Our target is the probable endolytic peptidoglycan transglycosylase RlpA from Spirochaetaceae: MNKILLTLFILIPTIAFSHELKGNASWYGGKFIGRQTANGEKFDTEKLTAAHKTLPFNTVVDVTNISNGKTVRVRINDRGPFVEGRIIDLSKKAATDIDMINSGTASVKLKIISMPKSPQIVDIQVAAYSNILYASAMKKKLSDKGFSPSTSLSKNGIMRIMLTNIPVNKSYTIVQKLEQMGIDKILIKYKG

And we start from this 64-residue minibinder: GSWKVQAINVFYDPKKDRYAASVVLLNVKTGEYILLTERNMKKEEIKDFIDWALDVLEEENEKE

The site is an exposed strand edge. The binder's third strand lies alongside it, with Y33, L35, T37 and R39 making backbone hydrogen bonds to target Y190, I188, I186 and D184. Binder I34, L36, W52 and V56 gather around target L187, while binder E59 and E60 reach from the helix to form salt bridges with target R160 and K189.

All the structures and binding effects here are computed, so experiments might tell a different story.

## Design 1: Y12W/A20Y/E38Q

So, Y12W/A20Y/E38Q versus the parent sequence, our best so far: they are predicted to bind about equally. Binder positions 12 and 20 have no lasting target contact before or after, and Q38 rests against target K185 as the glutamate does. That charge may be dispensable, though the pose also shifts. We keep the parent sequence.

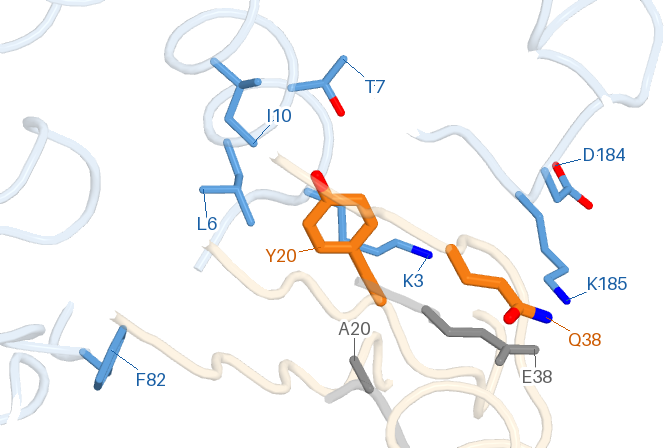
E38Q and A20Y with target F82, D184 and K185; old side chains are gray, new ones orange and target residues blue. These views use one predicted model apiece and draw its polar contacts as dashes; the text goes by what most predictions agree on, which may be fewer bonds.

## Design 2: W52K

Per the model, W52K sharply lowers affinity. The binder's tryptophan lies against target K185 and L187; with lysine, no reliable complex emerges. Presumably we lose a broad hydrophobic surface and set a positive charge beside another. W52 stays.

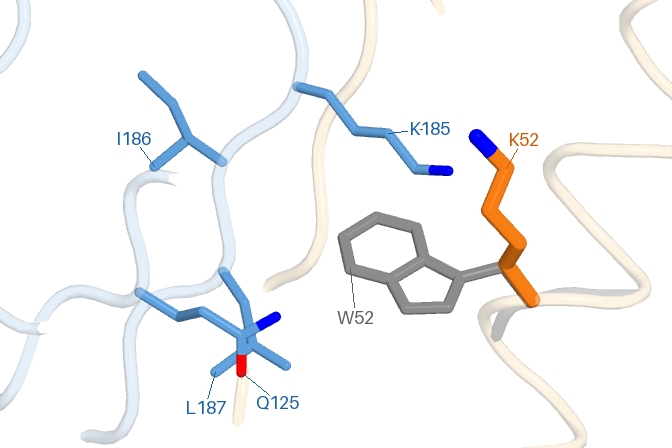
W52K overlaid on the parent pose, with target K185 and L187.

## Design 3: E38A/V56I/E60G

The predicted outcome of E38A/V56I/E60G is a large loss, so we discard it. In the parent sequence, E38 touches target K185, V56 touches target L187, and E60 pairs with target K189. The variant has no dependable pose. Removing acids near lysines could explain this, but so could glycine loosening the helix or isoleucine crowding its neighbors.

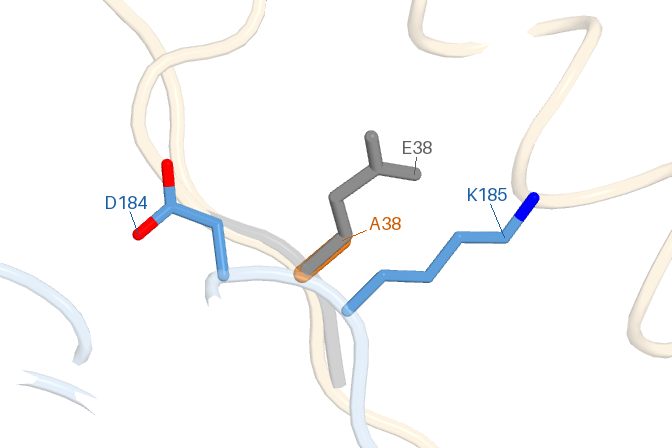
E38A overlaid on the parent pose, with target D184 and K185.

## Design 4: L36F

Modelled binding with L36F worsens greatly. Binder L36 nestles against target L187, and phenylalanine leaves the docking uncertain. Both side chains are hydrophobic, so this single edit suggests that size and shape matter here. We keep leucine.

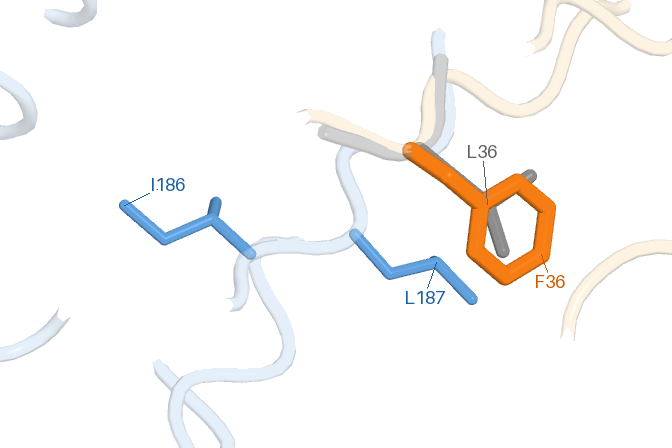
L36F overlaid on the parent pose, with target I186 and L187.

## Design 5: D13G/A21F

After D13G/A21F, predicted binding deteriorates badly. Neither original binder residue steadily touches the target, and the variant cannot be placed reliably, so contacts don't explain this. Perhaps the binder's own fold suffers. Both edits are dropped.

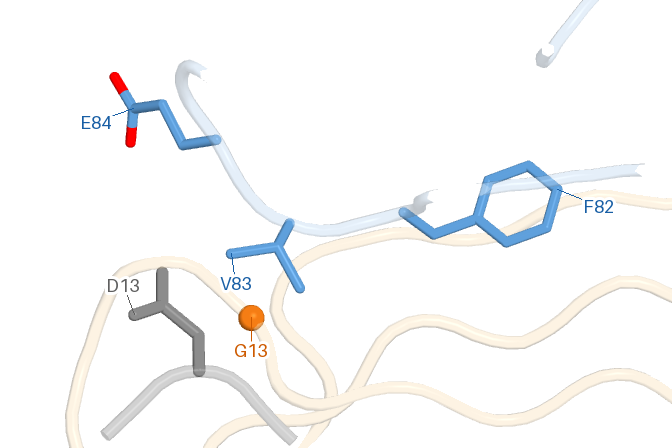
D13G overlaid on the parent pose, with target F82, V83 and E84.

## Design 6: L35Q/W52D

In the L35Q/W52D variant, the computed interaction is severely weakened. Binder L35 normally lies against target I188, and binder W52 covers target K185 and L187. Making both polar probably strips away hydrophobic packing, and no convincing pose remains. We take neither edit.

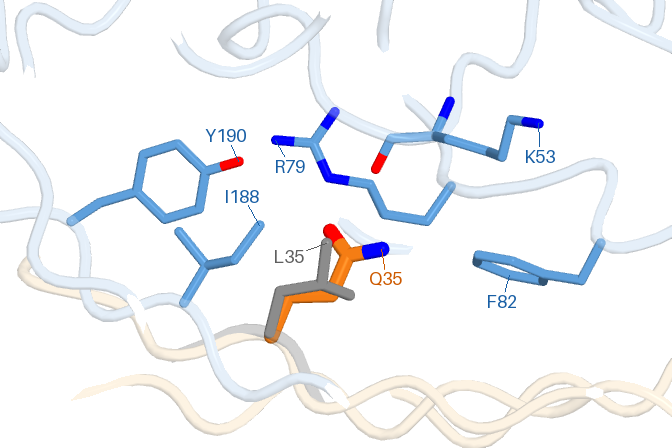
L35Q overlaid on the parent pose, with target R79, I188 and Y190.

## Design 7: F11I/V24I/I34N

Now F11I/V24I/I34N versus the parent sequence: the variant is predicted to bind far more weakly, and we set it aside. Of these binder positions, only I34 starts with steady contacts, to target L187 and K189. Asparagine may suit that greasy patch poorly, but with no trustworthy pose and the other edits present, we can't single it out.

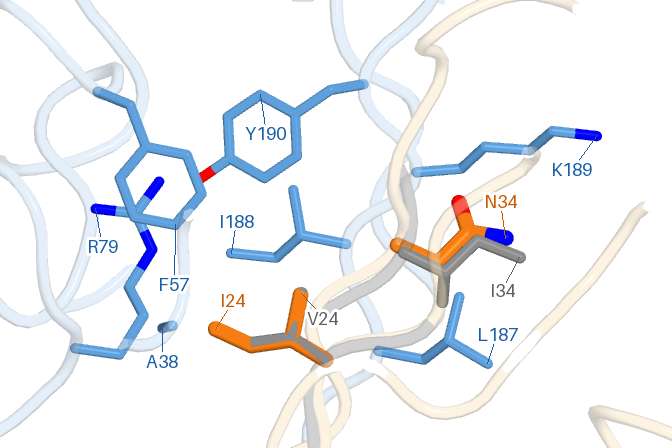
I34N and V24I overlaid on the parent pose, with target F57, L187 and K189.

## Design 8: N9Y/A21D/L36E

According to the model, N9Y/A21D/L36E greatly lowers affinity. Binder N9 and A21 have no regular target partners, whereas L36 meets target L187. Burying a carboxylate there would likely be costly, although the variant's placement is too uncertain to check. The parent sequence stands.

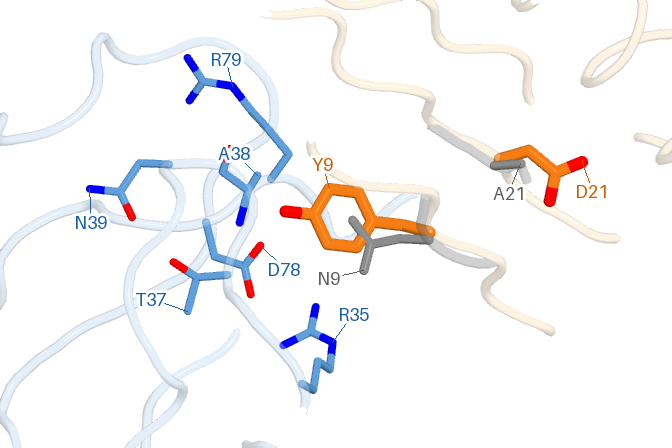
N9Y and A21D overlaid on the parent pose, with target A38, D78 and R79.

## Design 9: R39K/E60D

For R39K/E60D, the computed outcome is a large loss in binding. In the parent sequence, R39 forms a salt bridge with target D184, and E60 with target K189. Both edits preserve charge, yet the pose becomes unreliable. Both also shorten the side chain, so reach may matter at one position or both. We pass on this pair.

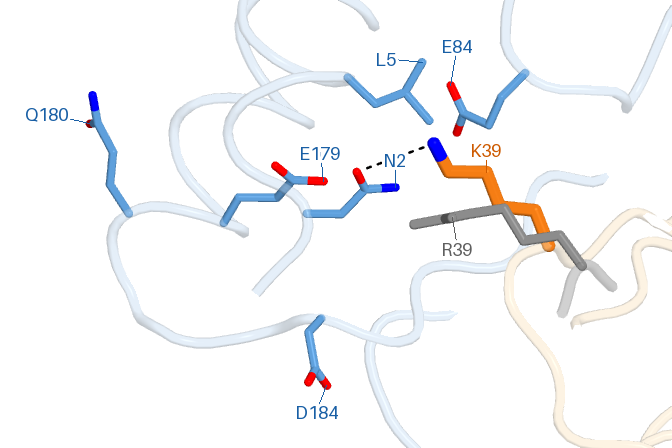
R39K with target E84, E179 and D184.

## Design 10: L26K/Y33W/N40H

Predicted binding with L26K/Y33W/N40H improves greatly. Binder W33 keeps the backbone bond and packing with target Y190 and also reaches target F57 and P119. Binder H40 retains the hydrogen bond to target D184 and adds packing against it, while position 26 stays off the interface. The added surface plausibly helps, though no edit is isolated. This becomes the parent sequence.

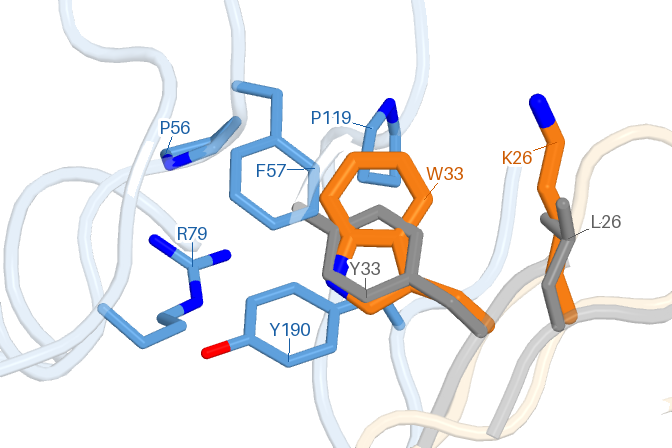
Y33W and L26K with target F57, P119 and Y190.

## Design 11: L36I

After L36I, modelled binding remains comparable. Isoleucine meets target L187 just as leucine does, and binder T37 gains a hydrogen bond to the backbone of target I186, without evident benefit. Recall phenylalanine here: this position seems to prefer a leucine-sized aliphatic group. We stay with L36.

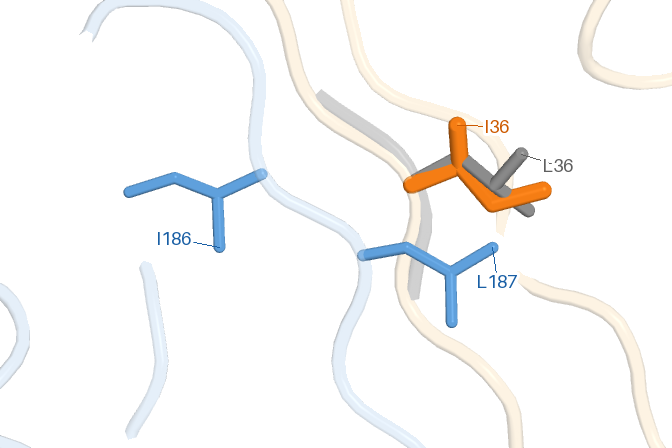
L36I with target I186 and L187.

## Design 12: N9D/R39W/E62L

In the N9D/R39W/E62L variant, the predicted interaction is much weakened, with no settled pose. Binder N9 only grazes target A38 and D78, and binder E62 only brushes target K155. The likelier cause is position 39, since tryptophan cannot replace arginine's salt bridge to target D184. None of these edits goes forward.

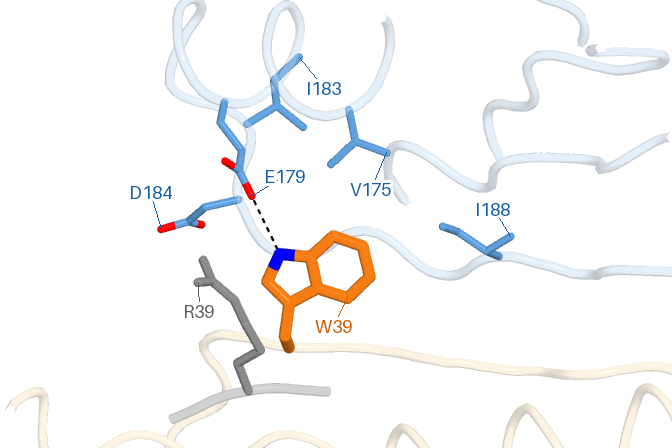
R39W with target E179, I183 and D184.

## Design 13: V24L/I34R/E59M

So, V24L/I34R/E59M against the parent sequence: the variant is expected to bind far more weakly, and we leave it behind. Beforehand, binder V24 touches target F57, I34 meets target L187 and K189, and E59 pairs with target R160. Afterward, the docking is unresolved. Arginine beside a lysine, a lost salt bridge and extra bulk at 24 are all possible causes.

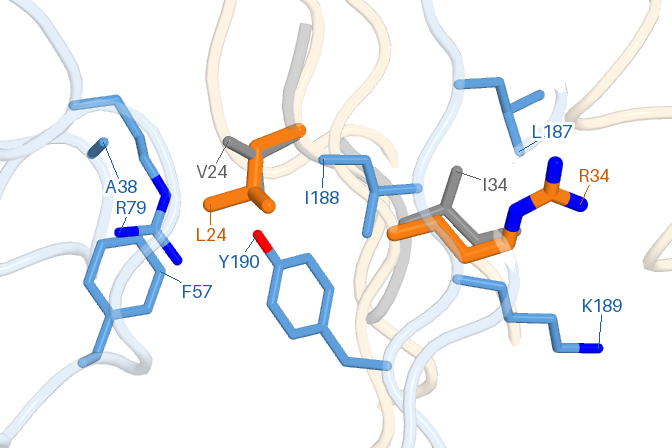
I34R and V24L overlaid on the parent pose, with target F57, L187 and K189.

## Design 14: S22Y

Per the model, S22Y boosts affinity. The serine, on the binder's second strand, touches only target F82. Tyrosine keeps that contact, extends to target A38 and R79, and hydrogen-bonds to target D78. A ring with a polar tip seems well matched to this mixed surface, and here we can credit the edit itself. Y22 joins the parent sequence.

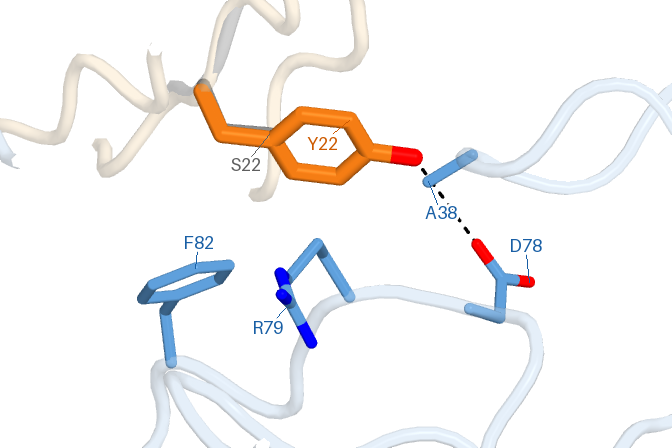
S22Y with target A38, D78, R79 and F82.

## Design 15: T37I/E38R/E62A

The predicted outcome of T37I/E38R/E62A is a loss. Binder I37 keeps threonine's contact with target F82 and backbone bond to target I186, and A62 gives up only a glancing touch on target K155. But binder R38 puts a positive charge near target K185, while binder R39 loses its salt bridge and H40 its hydrogen bond to target D184. Repulsion may unsettle this end of the strand. We keep the parent sequence.

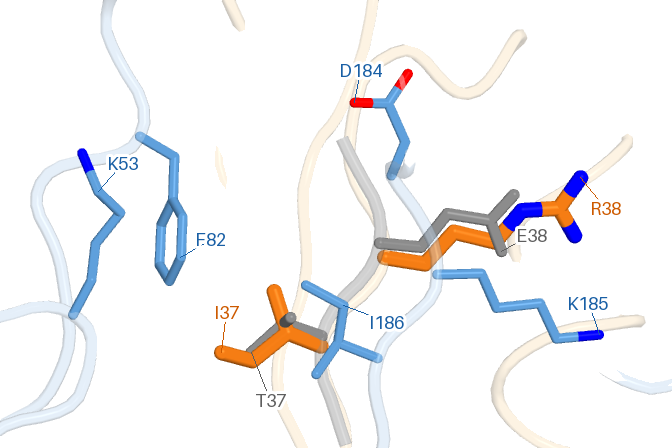
T37I and E38R with target F82, D184, K185 and I186.

## Design 16: R39H/W52I

Computed binding with R39H/W52I worsens sharply, and no credible pose appears. By now binder R39 forms salt bridges with target E84 and D184, which a shorter, mostly neutral histidine is unlikely to maintain. Isoleucine probably also covers less of target K185 and L187 than tryptophan does. We drop both edits.

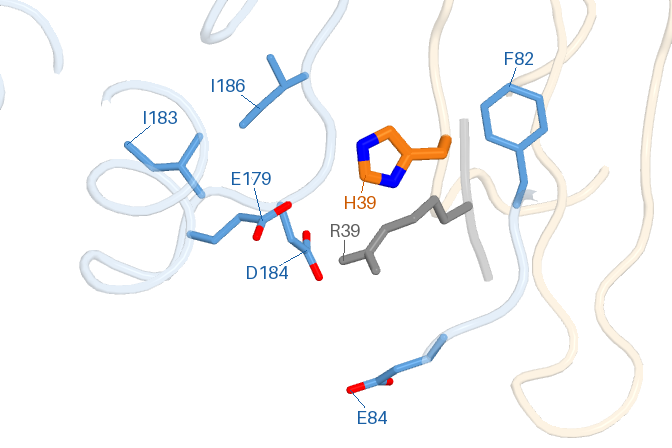
R39H with target E84, E179 and D184.

## Design 17: W33Y/R39K

After W33Y/R39K, predicted binding improves. Binder Y33 keeps its contacts with target F57 and Y190, trades target P56 for P119, and adds a hydrogen bond to the backbone of target F57. Binder K39 retains the backbone bond to target D184, touches target F82, and forms a salt bridge with target E179 in place of E84 and D184. We keep both edits, without knowing how they share the credit. Since lysine is accommodated here, the earlier R39K/E60D loss may reflect E60D or the different surrounding sequence.

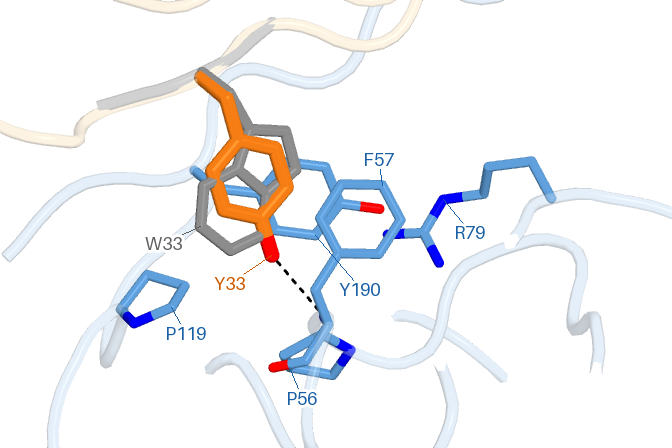
W33Y with target P56, F57, P119 and Y190.

## What the target wants

That last design is the best overall, predicted to bind far better than the start, from which it differs by S22Y/L26K/R39K/N40H: GSWKVQAINVFYDPKKDRYAAYVVLKNVKTGEYILLTEKHMKKEEIKDFIDWALDVLEEENEKE

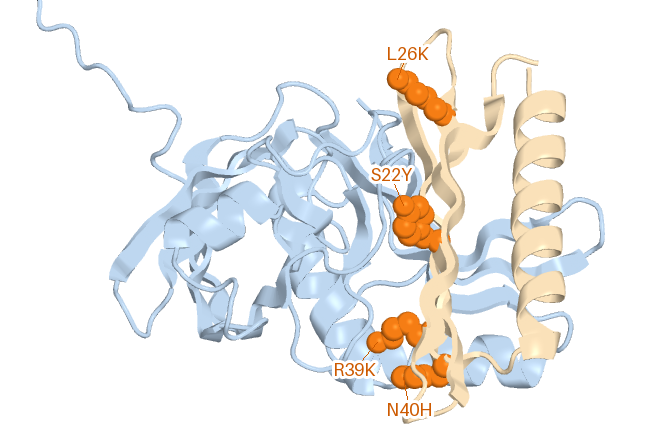
The final complex, with the target pale blue, the binder pale orange and side chains that differ from the start as orange spheres.

So what do the predictions favor? First, a binder strand paired through positions 33, 35, 37 and 39 with the target's edge from D184 to Y190. Around it they favor hydrophobic side chains: binder L35, and I34, L36, W52 and V56 surrounding target L187. Single edits give the clearest evidence, supporting tryptophan over lysine at 52, and leucine or isoleucine over phenylalanine at 36.

Second, they favor aromatic rings reaching beyond that strand. Tyrosine at binder 22 engages target D78, R79 and F82, and either tyrosine or tryptophan at 33 can meet target F57 and Y190.

Third, they favor complementary polar groups, though this evidence comes from combined edits: lysine or arginine at binder 39 among the target's acids, histidine at 40 against target D184, and glutamates at 59 and 60 facing target R160 and K189. They argue against polar residues in the hydrophobic cluster, removing the positive charge at 39, and placing a positive charge beside target K185.